User: Which surface does this nanobody cover on its target, a YbjN domain-containing protein from Rhodobacterales?

Target sequence: MFLKWSLLALLVSAPAFAQEMTPKAEYSPQMVALEAALDRQGTVDRGWRAHGEPVLYGALSAVTHIVHYRAYFEDCAAQTDCQRVDFLAKYDAASYTKDPDRLELFMAEHPGARVAYHVSEPVMIVQMSASLDPALSKKDIRQIVTSWSALLYDVNNDLYLPNITSN

Starting nanobody: QVQLVESGGGLVQAGGSLRLSCAASGITSGVVDFAWYRQDPGKQRALVARIDIFDDLFYDDSVKGRFTISRDNAKNTVHLQMNSLKPEDTAVYYCNALDALSGRDYWGQGTQVTVSS

Predicted complex (target, then binder):
């Protein structure tokens, strides 16, 4: 009696693999707050990388330019509780200063940011990383977005060659 | 102590498929491009495919439409799906990770791909 039931129980356990197909799209409260703050500053759309990692595709007005950027969520528990965000924007290197003294001064004014030239492509990369610790308030999250927006504005105000040669 | 470990190489008949995988560990930079290179005997390594930090893709013309590069950032892995393989695809394939800001390159040990006619 139990041997036949045990074999059937093994077959019934096959549906258990379906429980590992839980939804991957739920944002944590910090991620929702970040998205909302970005949406107030410009446009933002949800996306997913090839293996289900969450990403935001954003655009902000910076001086006279629309800057497209990506916010990559990192250190994610089951893709729904991400502990860090990496903001990245890509620029045509030919249009921006390569003066190491100006770049050094710029980065000193923007702690936590990195501006660097790609070693093999004609691009300049602007990066800012921020914690999404669950203890952060909505105000703390808005400050992250304010810092990112200010960084993008200052890249175009202070590093874009036409803007630094005019005044 | 960055390590890149390739897997998935081997012997396959022409028209077949292989999936190369590269597991990366010890990378602390958040700005990494991944690539696959090939090396023929007596030649320098040649770029086959790249995926940058923005998921923008590059393919050598000889592999376009047949090979697909992808990355899984949660696992720090990169893949090369190789379809419609030809004997001229025979080479040692190397995984490369480039810290796009510092210029530090990291390389795997290579995996042999052999395509028989």
């Amino acid at each position: 009696m139990f041997l036949k039931w045990s074999l059937l129980a093994l077959l019934v356990s096959a549906p258990a693999f379906a429980q590992e197909m839980t939804p991957k799209a739920e944002y944590s409260p910090q991620m929702v707050a970040l998205e909302a703050a970005l949406d107030r500053q410009g446009t933002v759309d949800r996306g997913w990388r090839a293996h289900g990692e969450p990403v935001l595709y954003g655009a902000l007005s910076a001086v006279t330019h629309i800057v497209h950027y990506r916010a990559y969520f990192e250190d994610c528990a089951a893709q729904t509780d991400c502990q860090r965000v990496d903001f990245l924007a890509k620029y045509d290197a030919a249009s921006y200063t390569k003066d190491p003294d100006r770049l050094e001064l710029f980065m000193a004014e923007h702690p936590g940011a990195r501006v660097a030239y790609h070693v093999s492509e004609p691009v300049m990369i602007v990066q800012m990383s921020a914690s999404l610790d669950p203890a952060l308030s909505k105000k703390d999250i808005r400050q992250i977005v304010t810092s990112w927006s200010a960084l993008l504005y200052d890249v175009n105000n202070d590093l874009y060659l036409p803007n630094i040669t005019s005044n | 102590q960055v390590q890149l470990v390739e897997s998935g190489g081997g012997l396959v008949q022409a028209g077949g498929s292989l999936r190369l995988s590269c597991a990366a560990s010890g990378i602390t930079s958040g700005v990494v491009d991944f690539a696959w290179y090939r090396q023929d005997p007596g030649k320098q390594r040649a770029l086959v495919a790249r995926i940058d930090i923005f998921d923008d893709l590059f393919y050598d013309d000889s592999v376009k439409g047949r090979f697909t590069i992808s990355r899984d950032n949660a696992k720090n892995t990169v893949h090369l799906q190789m379809n419609s393989l030809k004997p001229e695809d025979t080479a040692v394939y190397y995984c490369n990770a480039l810290d796009a800001l510092s210029g530090r390159d990291y390389w795997g040990q290579g995996t042999q791909v052999t395509v028989s006619s």

Model: It covers a face made mostly of strands, where the target's nonpolar L88 and I125 lie among basic R49, R70, K90 and R114, along with loop residues H118, V119 and E121. Numbering is sequential along each chain, without an antibody scheme. All structures and effects on binding here are computed, not measured.

User: What does D33N sound like together with L101R, that is, D33->N + L101->R in the binder?

Model: The pair is predicted to weaken binding. D33 in CDR1 hydrogen-bonds to target H118, and L101 in CDR3 lies against target R114 and A116. The variant has no reliable placement, so repulsion between the new arginine and R114 is only a possibility.

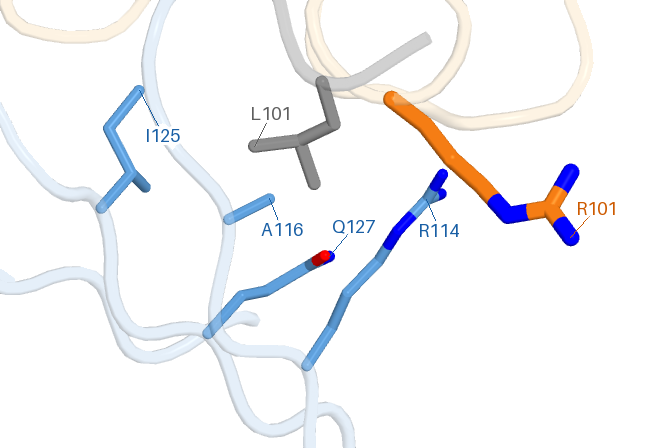
L101->R overlaid on the earlier pose near target R114, A116, I125 and Q127, with the old side chain gray, the new orange and the target blue. Only one of the repeated predictions is pictured each time, with dashes for its possible hydrogen bonds; the description keeps to bonds found in a majority of the models.

User: And V31->S + R50->E?

Model: This is a poorer predicted binder than the start. V31 in CDR1 rests on target Q127, while R50 in CDR2 forms a salt bridge with target E121. The new geometry is uncertain, but reversing that charge could turn attraction into repulsion.

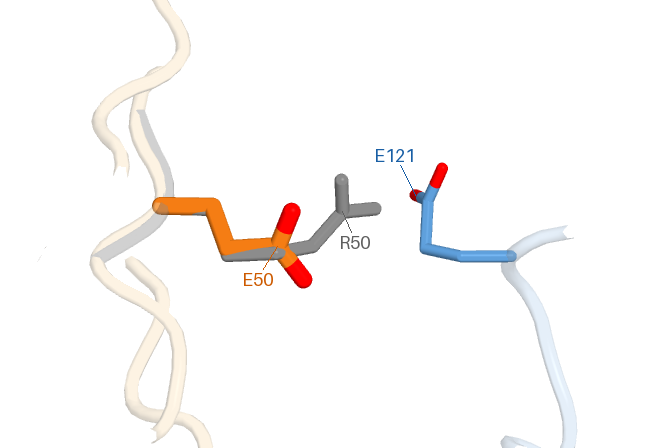
R50->E overlaid on the earlier pose beside target E121.

User: What about G30->S + L101->F?

Model: Predicted binding strengthens, making this the best design so far. G30 in CDR1 only grazes target D86, whereas serine hydrogen-bonds to D86 and Q127. F101 keeps leucine's contacts with target R114 and A116 and extends to V115, I125 and Q127. The added hydroxyl, the broader ring or both may help, and both carry forward.

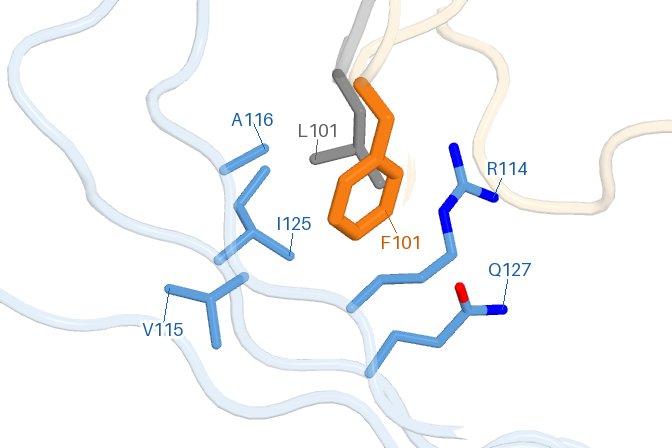
L101->F with target R114, V115, A116, I125 and Q127.

User: How does L98->H + D99->N in CDR3 compare?

Model: It binds more weakly than the best design so far, by prediction. L98 sits against target V119, and D99 has no consistent partner. A polar ring may suit valine less well, though the variant cannot be placed with confidence.

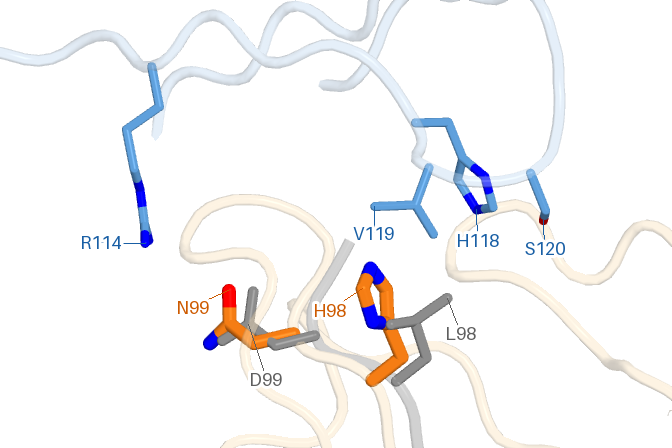
L98->H + D99->N near target R114, H118, V119 and S120.

User: What happens with F58->K + A100->V?

Model: The result is a better predicted binder, so both changes stay. Position 58 in CDR2 makes no lasting target contact either way. In CDR3, A100 brushes target Y117, H118 and I125, while the larger valine settles against I125. The backbone of binder I53 also gains a hydrogen bond to target Y72. Better nonpolar packing is plausible, but valine's share is not isolated.

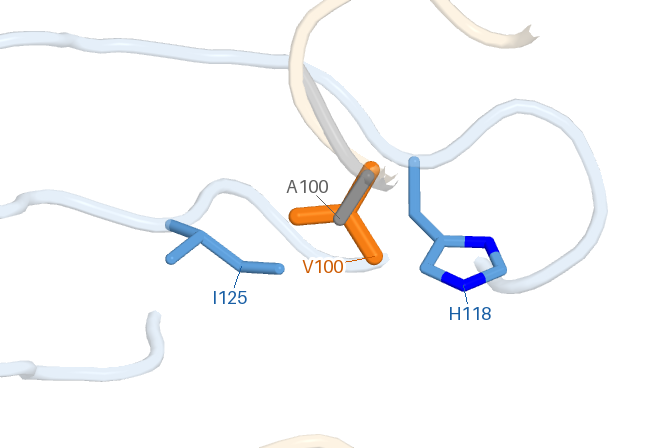
A100->V beside target H118 and I125.

User: And R50->F + D55->Q, both in CDR2?

Model: Together they are predicted to weaken binding greatly. R50 pairs with target E121 and D55 with target R49, and neutral replacements cannot form those salt bridges. That is a likely cause, although no dependable pose emerges.

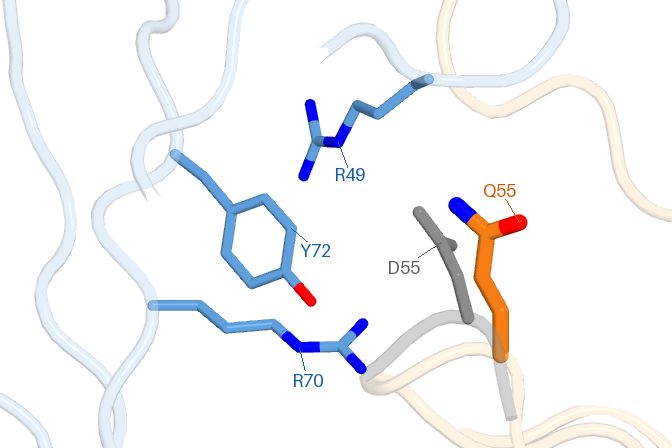
D55->Q near target R49, R70 and Y72.

User: How about D33->N + F54->W?

Model: This is a much poorer predicted binder. N33 preserves the hydrogen bond to target H118. F54 in CDR2 nestles against target R70, L88, A89, K90 and I125, and tryptophan keeps all but I125. Binder D52 also loses its salt bridge with K90 and ends up near the like-charged target E121. The bulkier ring may disturb the loop, but either change could contribute.

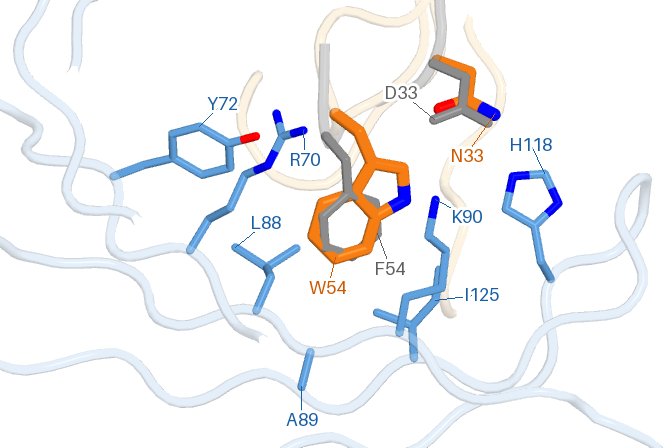
D33->N + F54->W with target R70, L88, K90, H118 and I125.

User: What does L98->R + F101->G do?

Model: Predicted binding falls sharply. L98 contacts target H118 and V119, and F101 covers the patch around target A116 and I125. With no trustworthy pose, one can only infer that adding a charge and removing the ring undermine CDR3's packing.

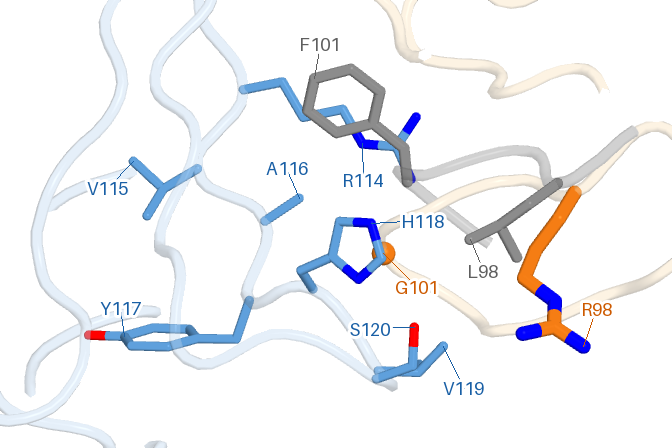
L98->R + F101->G beside the target stretch from R114 to S120.

User: And F54->D alone?

Model: It is predicted to weaken binding severely, and its placement is unresolved. Target R70 and K90 might seem to invite an acid, but aspartate probably cannot replace the ring's packing against them and against L88, A89 and I125.

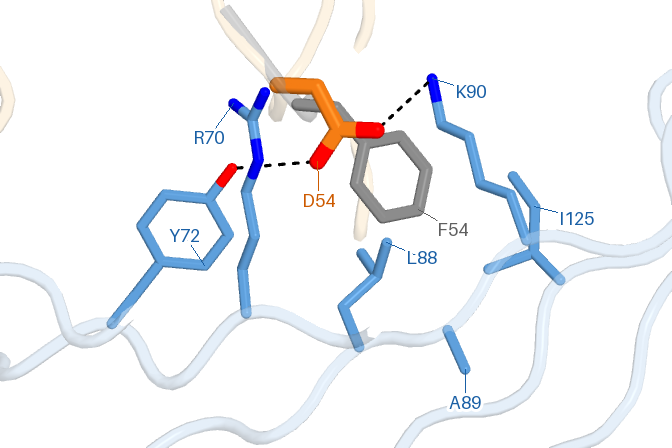
F54->D among target R70, Y72, L88, A89, K90 and I125.

User: What about D55->N?

Model: That gives a far poorer predicted binder, without a convincing pose. Asparagine is about the size of aspartate but neutral, which suggests that the charge pairing with target R49 matters. The earlier glutamine fits this reading.

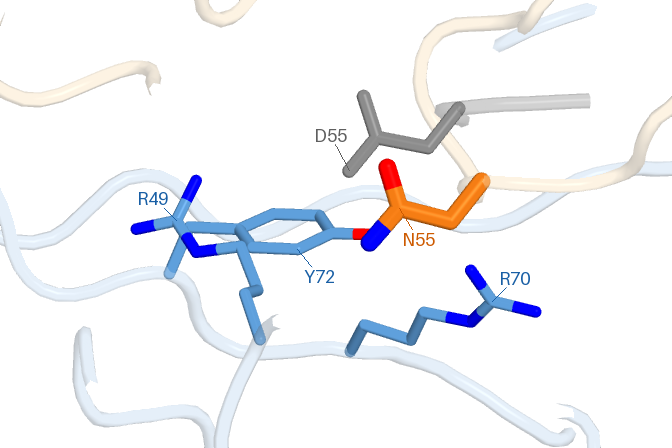
D55->N near target R49, R70 and Y72.

User: How does R50->Y + G103->V fare?

Model: The model expects weaker binding. Tyrosine trades the salt bridge with target E121 for a hydrogen bond to target H118. In CDR3, valine rests on target V119, which glycine hardly reaches. The new contacts may not repay the lost charge pair, though the changes are not separated.

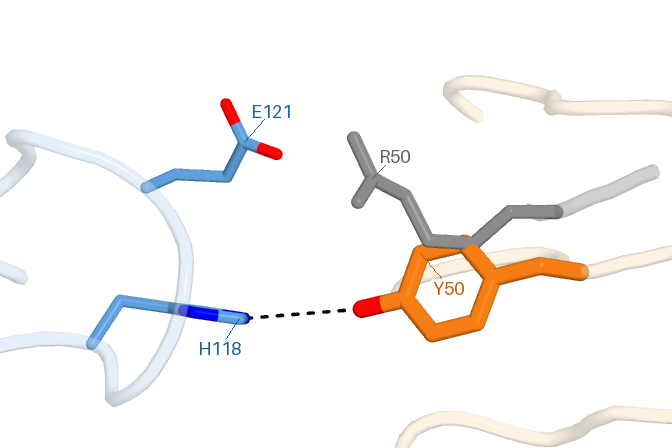
R50->Y with target H118 and E121.

User: And L98->S?

Model: Serine is predicted to weaken binding. Leucine lies against target H118 and V119, while the short, polar replacement has no stable target contact. Nonpolar bulk seems useful here, consistent with the histidine and arginine designs.

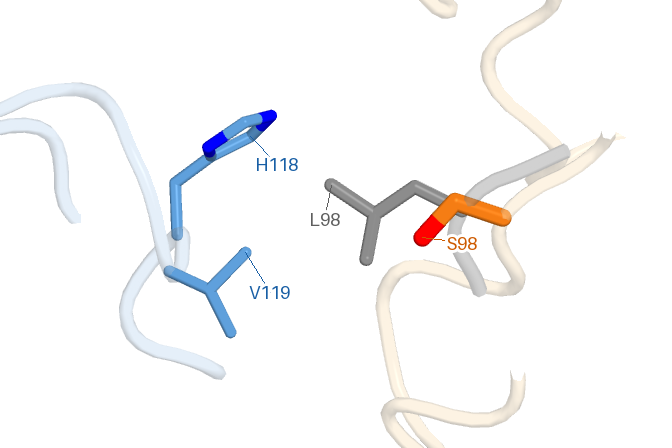
L98->S beside target H118 and V119.

User: What comes of F54->I?

Model: A large drop in predicted binding. Isoleucine keeps the backbone hydrogen bond to target R70, adds one to Y72, and touches R70, Y72, L88 and K90, but misses A89 and I125. Framework residue R71 of the binder also loses its backbone hydrogen bond to target H51. Apparently the site needs the right shape as well as a hydrophobic side chain.

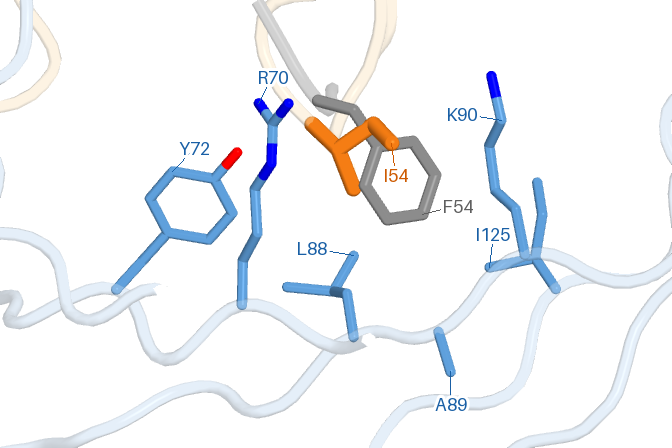
F54->I among target R70, Y72, L88, A89, K90 and I125.

User: And F54->H + L98->H?

Model: This is a poorer predicted binder. H54 retains the backbone bond to target R70 and contacts with R70, L88 and K90. It gains packing and a hydrogen bond with Y72 but gives up A89 and I125. H98 only skims target H118 and V119, where leucine fits closely. Lost nonpolar contact at either position could be responsible.

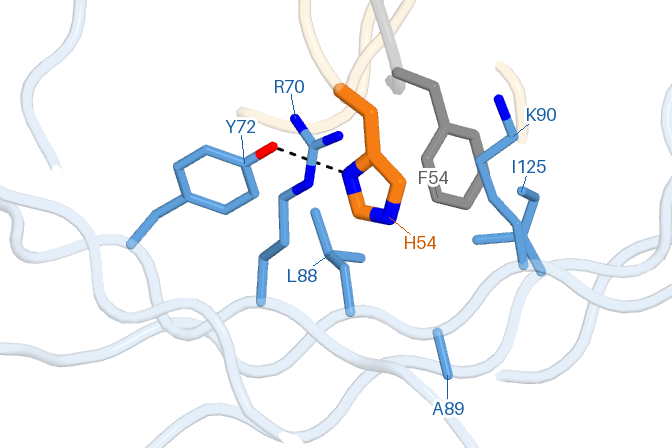
F54->H among target R70, Y72, L88, A89, K90 and I125.

User: What about V31->N?

Model: It is predicted to strengthen binding and is kept. Valine here scarcely meets target R114 and Q127, whereas asparagine hydrogen-bonds to R114. Binder S30 gains a hydrogen bond to target R84, and the backbone bond to target Y72 passes from I53 to F54. Binder N73 loses a backbone bond to target E53, and F101 leaves V115. An amide probably suits this polar spot, though the surrounding shifts may also count.

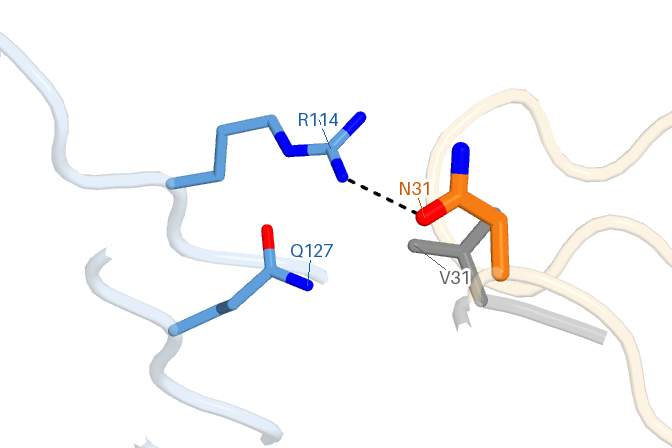
V31->N beside target R114 and Q127.

User: Which design is best overall?

Model: The one carrying G30->S + V31->N + F58->K + A100->V + L101->F. It is a much better predicted binder than the start, with moderate confidence in its interface.

Final sequence: QVQLVESGGGLVQAGGSLRLSCAASGITSSNVDFAWYRQDPGKQRALVARIDIFDDLKYDDSVKGRFTISRDNAKNTVHLQMNSLKPEDTAVYYCNALDVFSGRDYWGQGTQVTVSS

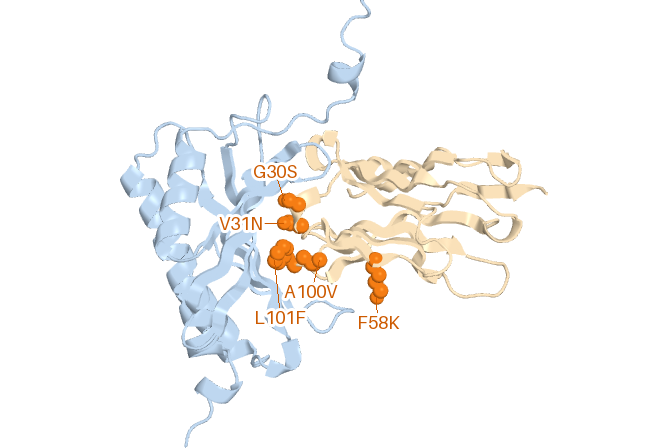
The whole final complex, with the target pale blue, the binder pale orange and the changed side chains as orange spheres.

User: So what does this target want from a binder?

Model: The predictions favor nonpolar packing surrounded by matching charges. In CDR2, binder I53 and F54 cover target L88 and I125, and phenylalanine outperforms every alternative tried at 54. Binder D55 pairs with target R49, D52 with K90, D56 with R70 and K90, and R50 with E121.

In CDR3, they favor hydrophobic side chains: L98 against target V119, V100 against H118 and I125, and F101 across R114, A116, I125 and Q127. In CDR1, they favor small hydrogen-bonding residues, with S30, N31 and D33 meeting target R84, R114 and H118 respectively.

Single changes argue against neutralizing D55, putting aspartate or isoleucine at 54, or shrinking L98 to serine. Paired changes, less conclusively, argue against losing the charge of R50 or D33, or placing arginine or glycine at 101.